The target is a TIGR02646 family protein from Enterobacterales.

Target sequence: MRLYKFVKPLQAFILTGSEVALANKCNLLGAKSWKSNASELNTFIRGDIKAREALKKKIKTTLKGYQENHCFYCGIHFSLLKNENSNVHIDHFYPKGAEHGNYEKFVFEMNNLVLSCCLCNGLGIKGENDYGINNDESILRIGSTIIHPYFDNIDEHFLLNENTGVIEFINIDKSKAIKTEEVFRLNSPAQIRARLGDILVELHTENDSGRSLSERITDSIGLCGRVALN

Starting minibinder sequence: SLEKVLDILLKAETDLFDMREKGDPKLKDELDKLEKKFEKYEDEFNEDLKKAKDKFFKVAKDTNSTVAEFLEALFAFMKALIKAIKQ

Every structure and binding effect described here is predicted by computation rather than measured.

Does mutating threonine 14 to aspartate and phenylalanine 17 to glutamate hurt the binder's binding? In its first helix, Thr14 hydrogen-bonds to target Arg193 and the Ser220 backbone, while Phe17 rests against Pro189 and Arg193.

Yes, it hurts predicted binding badly, and no reliable bound arrangement emerges. Two acids might seem to suit an arginine, but they probably cannot replace the aromatic ring's packing.

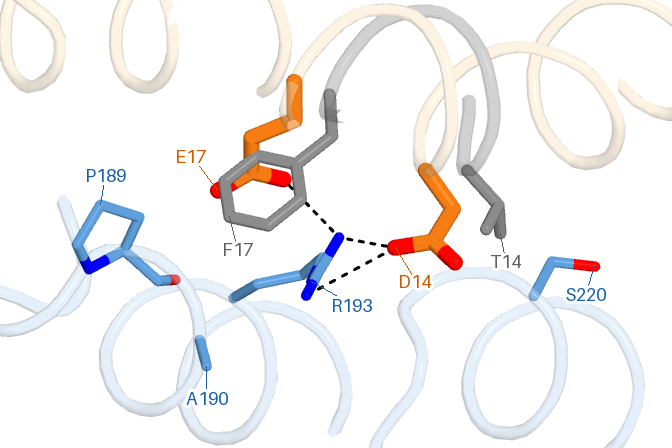
Threonine 14 to aspartate and phenylalanine 17 to glutamate, with old side chains gray, new ones orange, and target Pro189, Arg193 and Ser220 blue. These views use one predicted model apiece and draw its polar contacts as dashes; some don't hold up in repeat predictions, and the text doesn't count them.

Should I expect methionine 78 to lysine and lysine 86 to threonine to leave binding intact, or change it? In the binder's fourth helix, Met78 touches target Leu200, and Lys86 hydrogen-bonds to the target's Leu203 backbone.

Expect a change, much for the worse. The binder has no clear placement. A charge against leucine is a plausible cause, though shortening residue 86 may also contribute.

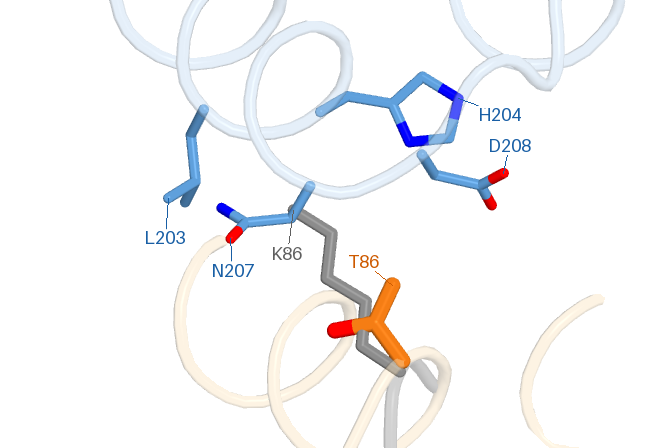
Lysine 86 to threonine, overlaid on the earlier pose near target Leu203 and Asn207.

What happens to binding if I mutate leucine 71 to tryptophan? This fourth-helix leucine nestles among target Pro189, Ile192 and Arg193.

Predicted binding decreases sharply, and the docking becomes uncertain. Tryptophan is hydrophobic too, but likely too bulky for this space.

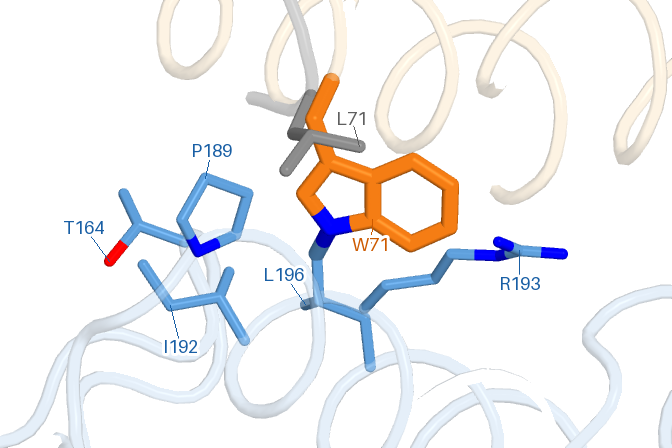
Leucine 71 to tryptophan among target Pro189, Ile192 and Arg193.

How is affinity affected by aspartate 7 to tyrosine, phenylalanine 75 to lysine and lysine 86 to serine? First-helix Asp7 forms a salt bridge with target Arg216, Phe75 contacts target Asn163, Leu196, Ile199 and Leu200, and Lys86 bonds to the target's Leu203 backbone.

Computed affinity falls far below that of the starting design, and no convincing complex forms. Lysine probably suits the hydrophobic patch poorly, although its effect cannot be separated from the other two.

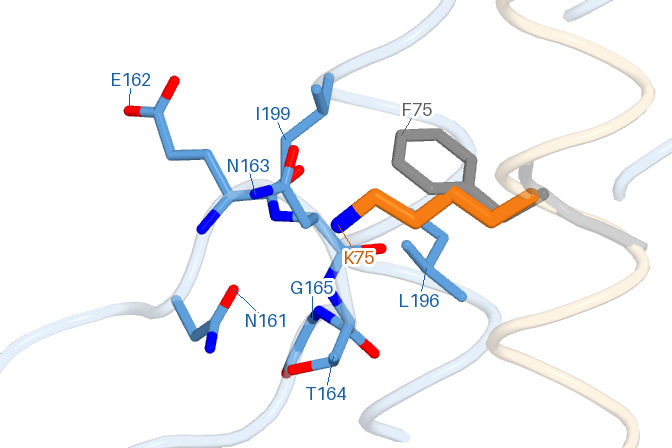
Phenylalanine 75 to lysine, overlaid on the earlier pose near target Asn163, Leu196 and Ile199.

Do glutamate 21 to serine and valine 67 to glutamate weaken the interaction? Glu21, in the first helix, grazes target Pro189, and Val67, in the fourth, sits against it.

Yes, they weaken the predicted interaction, leaving the binder's position unresolved. Proline's nonpolar ring may prefer valine to a charged neighbor.

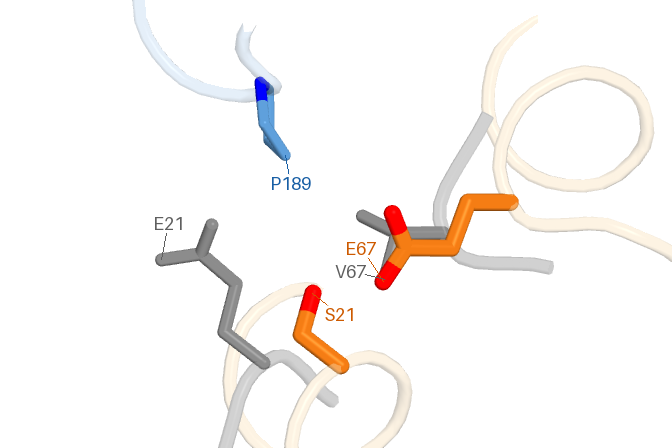
Glutamate 21 to serine and valine 67 to glutamate beside target Pro189.

Glutamate 13 to histidine, threonine 14 to serine and alanine 68 to proline: good idea or bad idea for binding? First-helix Glu13 makes a salt bridge with target Arg193, Thr14 bonds to target Arg193 and Ser220, and fourth-helix Ala68 has no consistent contact.

Bad idea in the prediction; binding drops. There is no dependable pose to inspect, but histidine would not be expected to preserve the salt bridge.

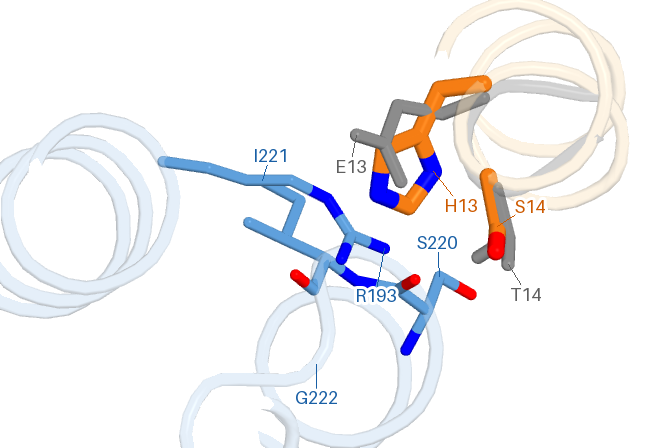
Glutamate 13 to histidine and threonine 14 to serine, overlaid on the earlier pose near target Arg193 and Ser220.

Does glutamate 72 to leucine hurt binding? This fourth-helix glutamate lies against target Thr164.

Yes, it hurts modelled binding. Leucine still touches Thr164, so the contacts do not explain the loss.

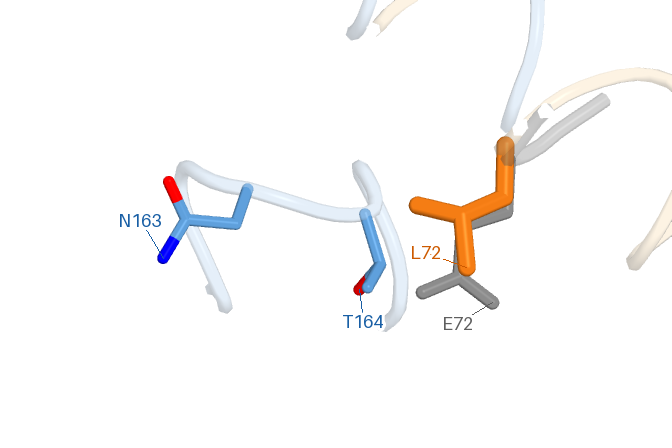
Glutamate 72 to leucine beside target Asn163 and Thr164.

Should I expect lysine 79 to asparagine to leave binding intact, or change it? Lys79 reaches from the fourth helix to hydrogen-bond with Asn163 in a target loop.

The prediction is a large change for the worse, with no settled binding position. Asparagine can form hydrogen bonds, but it lacks lysine's charge and may be too short to reach the loop.

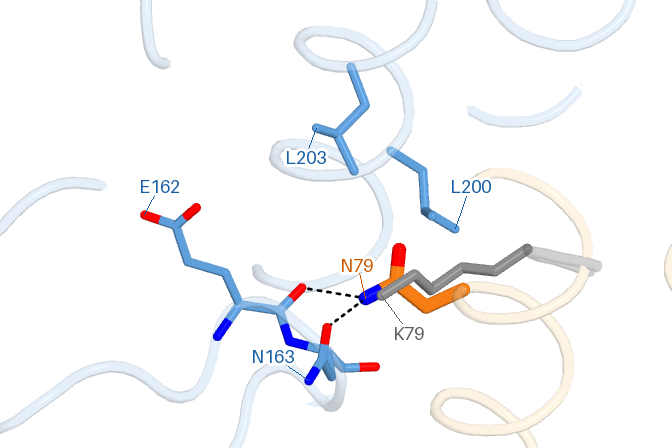
Lysine 79 to asparagine near target Glu162, Asn163 and Leu203.

If I introduce threonine 14 to serine and isoleucine 85 to methionine, what happens to binding? Thr14 hydrogen-bonds to target Arg193 and Ser220, while fourth-helix Ile85 makes no lasting contact.

Predicted binding increases, and this design replaces the starting one as the current lead. Ser14 only brushes target Arg193, as Met85 does target Leu213. Binder Lys79 gains a hydrogen bond to the target's Glu162 backbone, Phe75 trades target Asn163 and Ile199 for Ile221, and Leu10 loses contact with target Arg216. The gain may come from the interface resettling, and neither mutation can take sole credit.

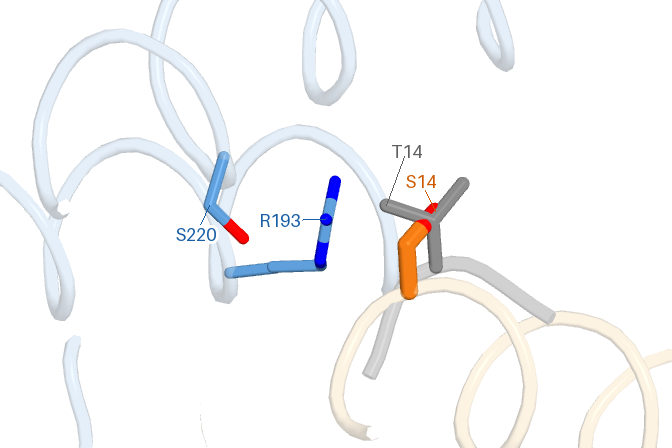
Threonine 14 to serine near target Arg193 and Ser220.

What effect do glutamate 13 to glutamine and isoleucine 82 to glutamine have on affinity? In the current lead, Glu13 pairs with target Arg193 and hydrogen-bonds to Ser220, while fourth-helix Ile82 contacts target Leu200, Leu203 and His204.

Predicted affinity decreases greatly, and the binder cannot be placed reliably. One mutation removes the salt bridge's negative charge and the other puts a polar group among leucines, so either could be responsible.

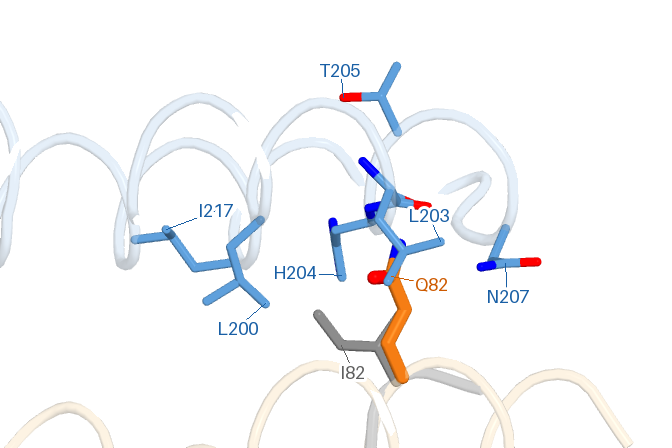
Isoleucine 82 to glutamine, overlaid on the earlier pose near target Leu200, Leu203 and His204.

Does glutamate 3 to glutamine weaken the interaction? Glu3, early in the first helix, only skims target Arg216.

No, the modelled interaction tightens, and Gln3 joins the current lead. It lightly touches target Leu213. This mutation alone accounts for the gain, though so faint a contact does not explain it.

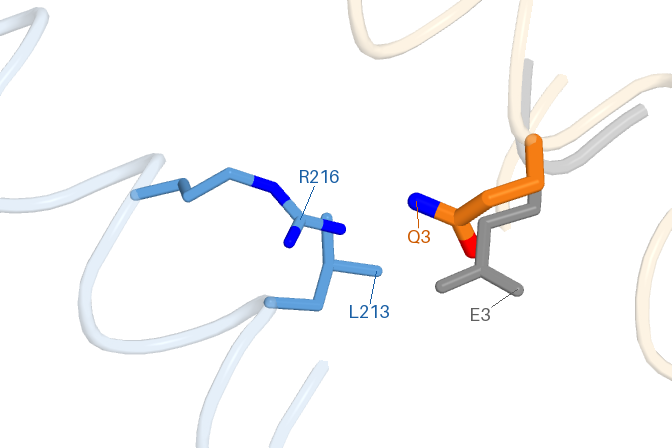
Glutamate 3 to glutamine near target Leu213 and Arg216.

How about glutamine 3 to isoleucine, serine 14 to threonine and alanine 84 to valine: good idea or bad? Gln3 grazes target Leu213, Ser14 grazes target Arg193 and Ser220, and fourth-helix Ala84 has no regular target partner.

Bad idea; computed binding drops steeply, and no trustworthy pose remains. Threonine restores the starting residue, but these marginal contacts do not reveal which mutation does the damage.

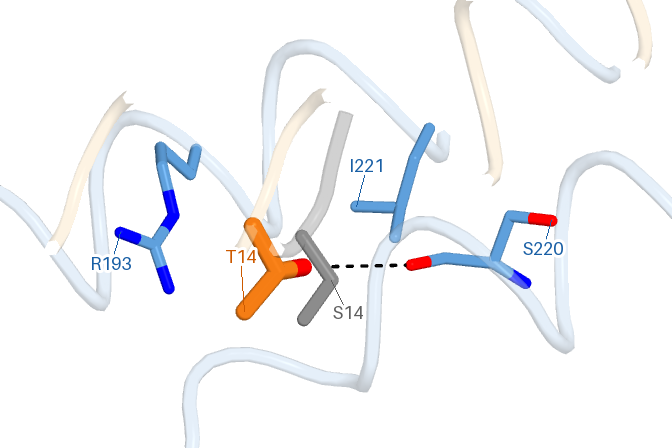
Serine 14 to threonine near target Arg193, Ser220 and Ile221.

Do phenylalanine 75 to leucine and lysine 86 to asparagine hurt binding? In the current lead, Phe75 covers target Leu196, Gly197, Leu200 and Ile221, and Lys86 leans on target Asn207.

Yes, they hurt predicted binding severely. Leu75 keeps target Leu196 and Leu200 but meets Asn163 and Thr164 in place of Gly197 and Ile221. Asn86 hydrogen-bonds to the target's Leu203 backbone. Leucine probably fills the hydrophobic patch less fully than the ring does, though the mutation at 86 may share the blame.

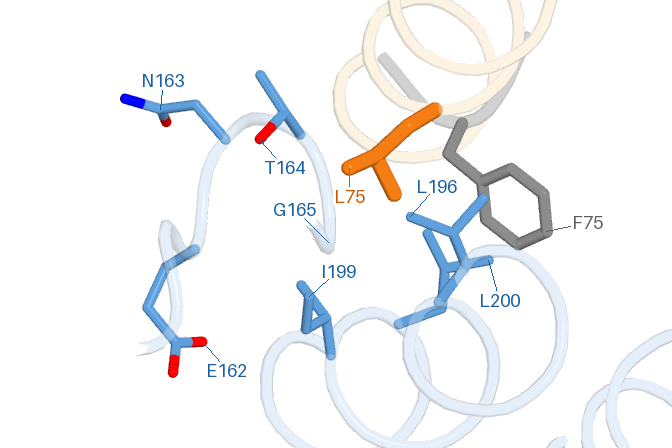
Phenylalanine 75 to leucine among target Asn163, Thr164, Leu196 and Leu200.

Should I expect glutamine 3 to valine, glutamate 72 to glutamine and methionine 78 to tryptophan to leave binding intact, or change it? Gln3 brushes target Leu213, Glu72 meets target Thr164, and Met78 rests on target Leu200.

Expect it to become much worse. The complex is too uncertain to yield contacts. Tryptophan crowding Leu200 is one possible cause, but the other mutations cannot be ruled out.

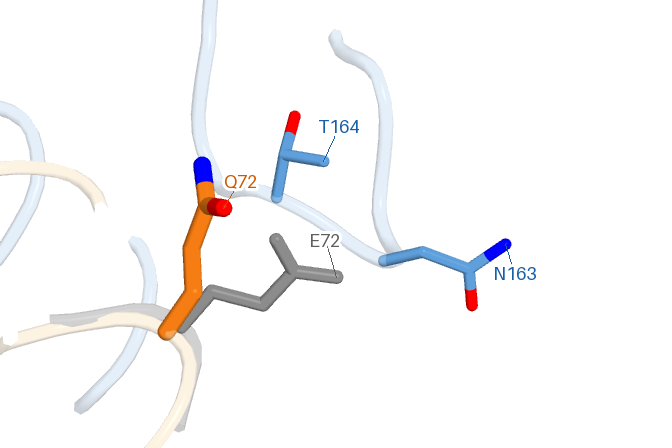
Glutamate 72 to glutamine beside target Asn163 and Thr164.

What happens to binding if I introduce glutamate 13 to tyrosine and leucine 71 to alanine? Glu13 forms the salt bridge to target Arg193, and Leu71 fits against target Pro189, Ile192 and Arg193.

Modelled binding decreases heavily, with no well-defined docking. Arg193 probably loses both its charge partner and some of its nonpolar cover.

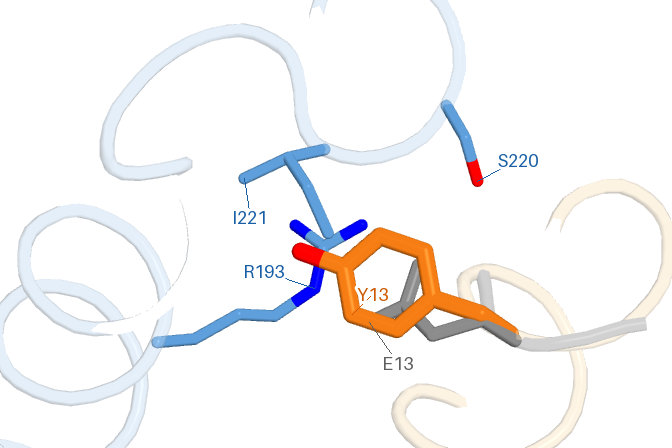
Glutamate 13 to tyrosine, overlaid on the earlier pose near target Arg193 and Ser220.

How does affinity respond to asparagine 64 to lysine, alanine 68 to proline and glutamate 72 to alanine? Asn64 lies in a binder loop without stable target contact, Ala68 just reaches target Ile192, and Glu72 touches target Thr164.

Predicted affinity increases, and all three mutations enter the current lead. Pro68 now sits against Ile192, Ala72 keeps the Thr164 contact, and Lys64 still has no steady partner. Proline's ring may add useful nonpolar packing near the start of the helix, where proline is most easily tolerated, but its contribution is not isolated. Both Pro68 and Ser14 appear in the earlier losing design with His13, which casts suspicion on that histidine.

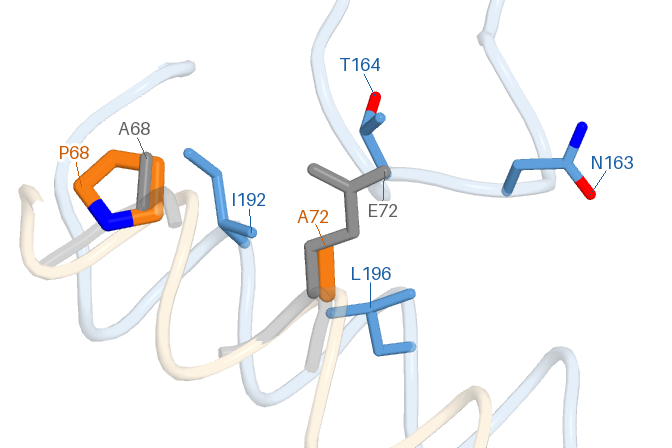
Alanine 68 to proline and glutamate 72 to alanine near target Thr164 and Ile192.

Does glutamate 13 to aspartate weaken the interaction? Glu13 holds target Arg193 by a salt bridge and Ser220 by a hydrogen bond.

Yes, it weakens the computed interaction, so Glu13 stays. Asp13 keeps both links, but binder Phe75 loses target Gly197, and Lys79 loses its bond to the target's Glu162 backbone. The shorter side chain may shift the binder as it reaches for the same partners.

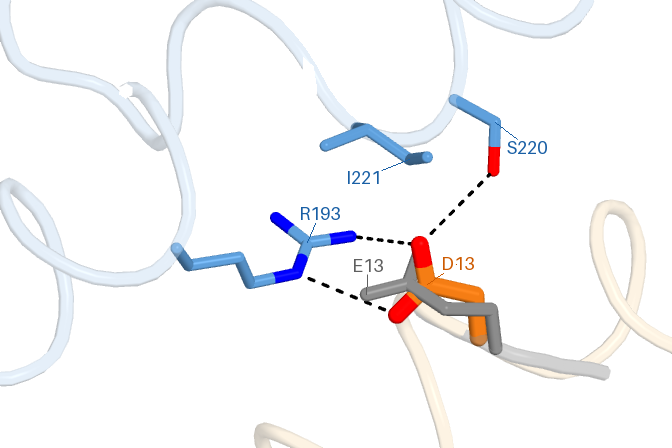
Glutamate 13 to aspartate near target Arg193 and Ser220.

Which design is best overall?

It is the one carrying Gln3, Ser14, Lys64, Pro68, Ala72 and Met85. It is predicted to bind far better than the starting design, with a confidently modelled interface.

Final sequence: SLQKVLDILLKAESDLFDMREKGDPKLKDELDKLEKKFEKYEDEFNEDLKKAKDKFFKVAKDTKSTVPEFLAALFAFMKALIKAMKQ

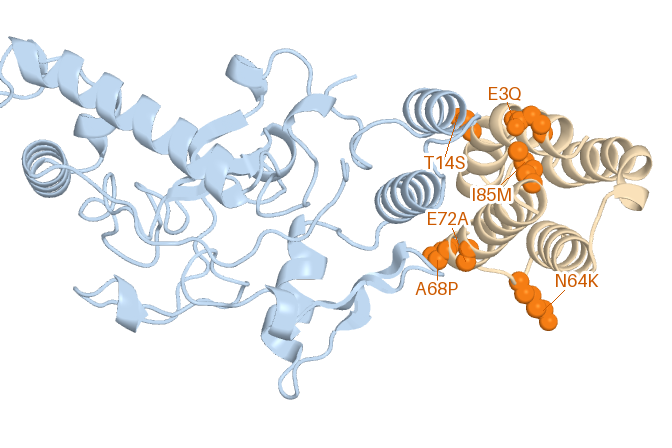
The whole final complex, with the target pale blue, the binder pale orange and side chains that differ from the start as orange spheres.

What does this target want from a binder?

The predictions favor a closely fitted hydrophobic face on the binder's fourth helix. Val67, Pro68 and a medium-sized Leu71 cover the target around Pro189 and Ile192. Aromatic Phe75 spans target Leu196, Gly197 and Leu200, with Met78 and Ile82 also against Leu200. Alongside, a small alanine at 72 suffices against target Thr164, and the long lysines at 79 and 86 reach the target backbone at Glu162 and Leu203.

On the first helix, they favor a full-length glutamate at 13 for target Arg193 and Ser220, and glutamine over glutamate at 3. The best design also keeps Asp7 paired with target Arg216, Leu10 against target Leu213, Arg216 and Ile217, and Phe17 over target Pro189 and Arg193.

The clearest things to avoid, each predicted to be harmful alone, are aspartate at 13, tryptophan at 71, leucine at 72 and asparagine at 79. With less certainty, the combined mutations also argue against removing the charge at 13, shrinking residues 71 or 75, and putting charged or polar side chains into the hydrophobic face.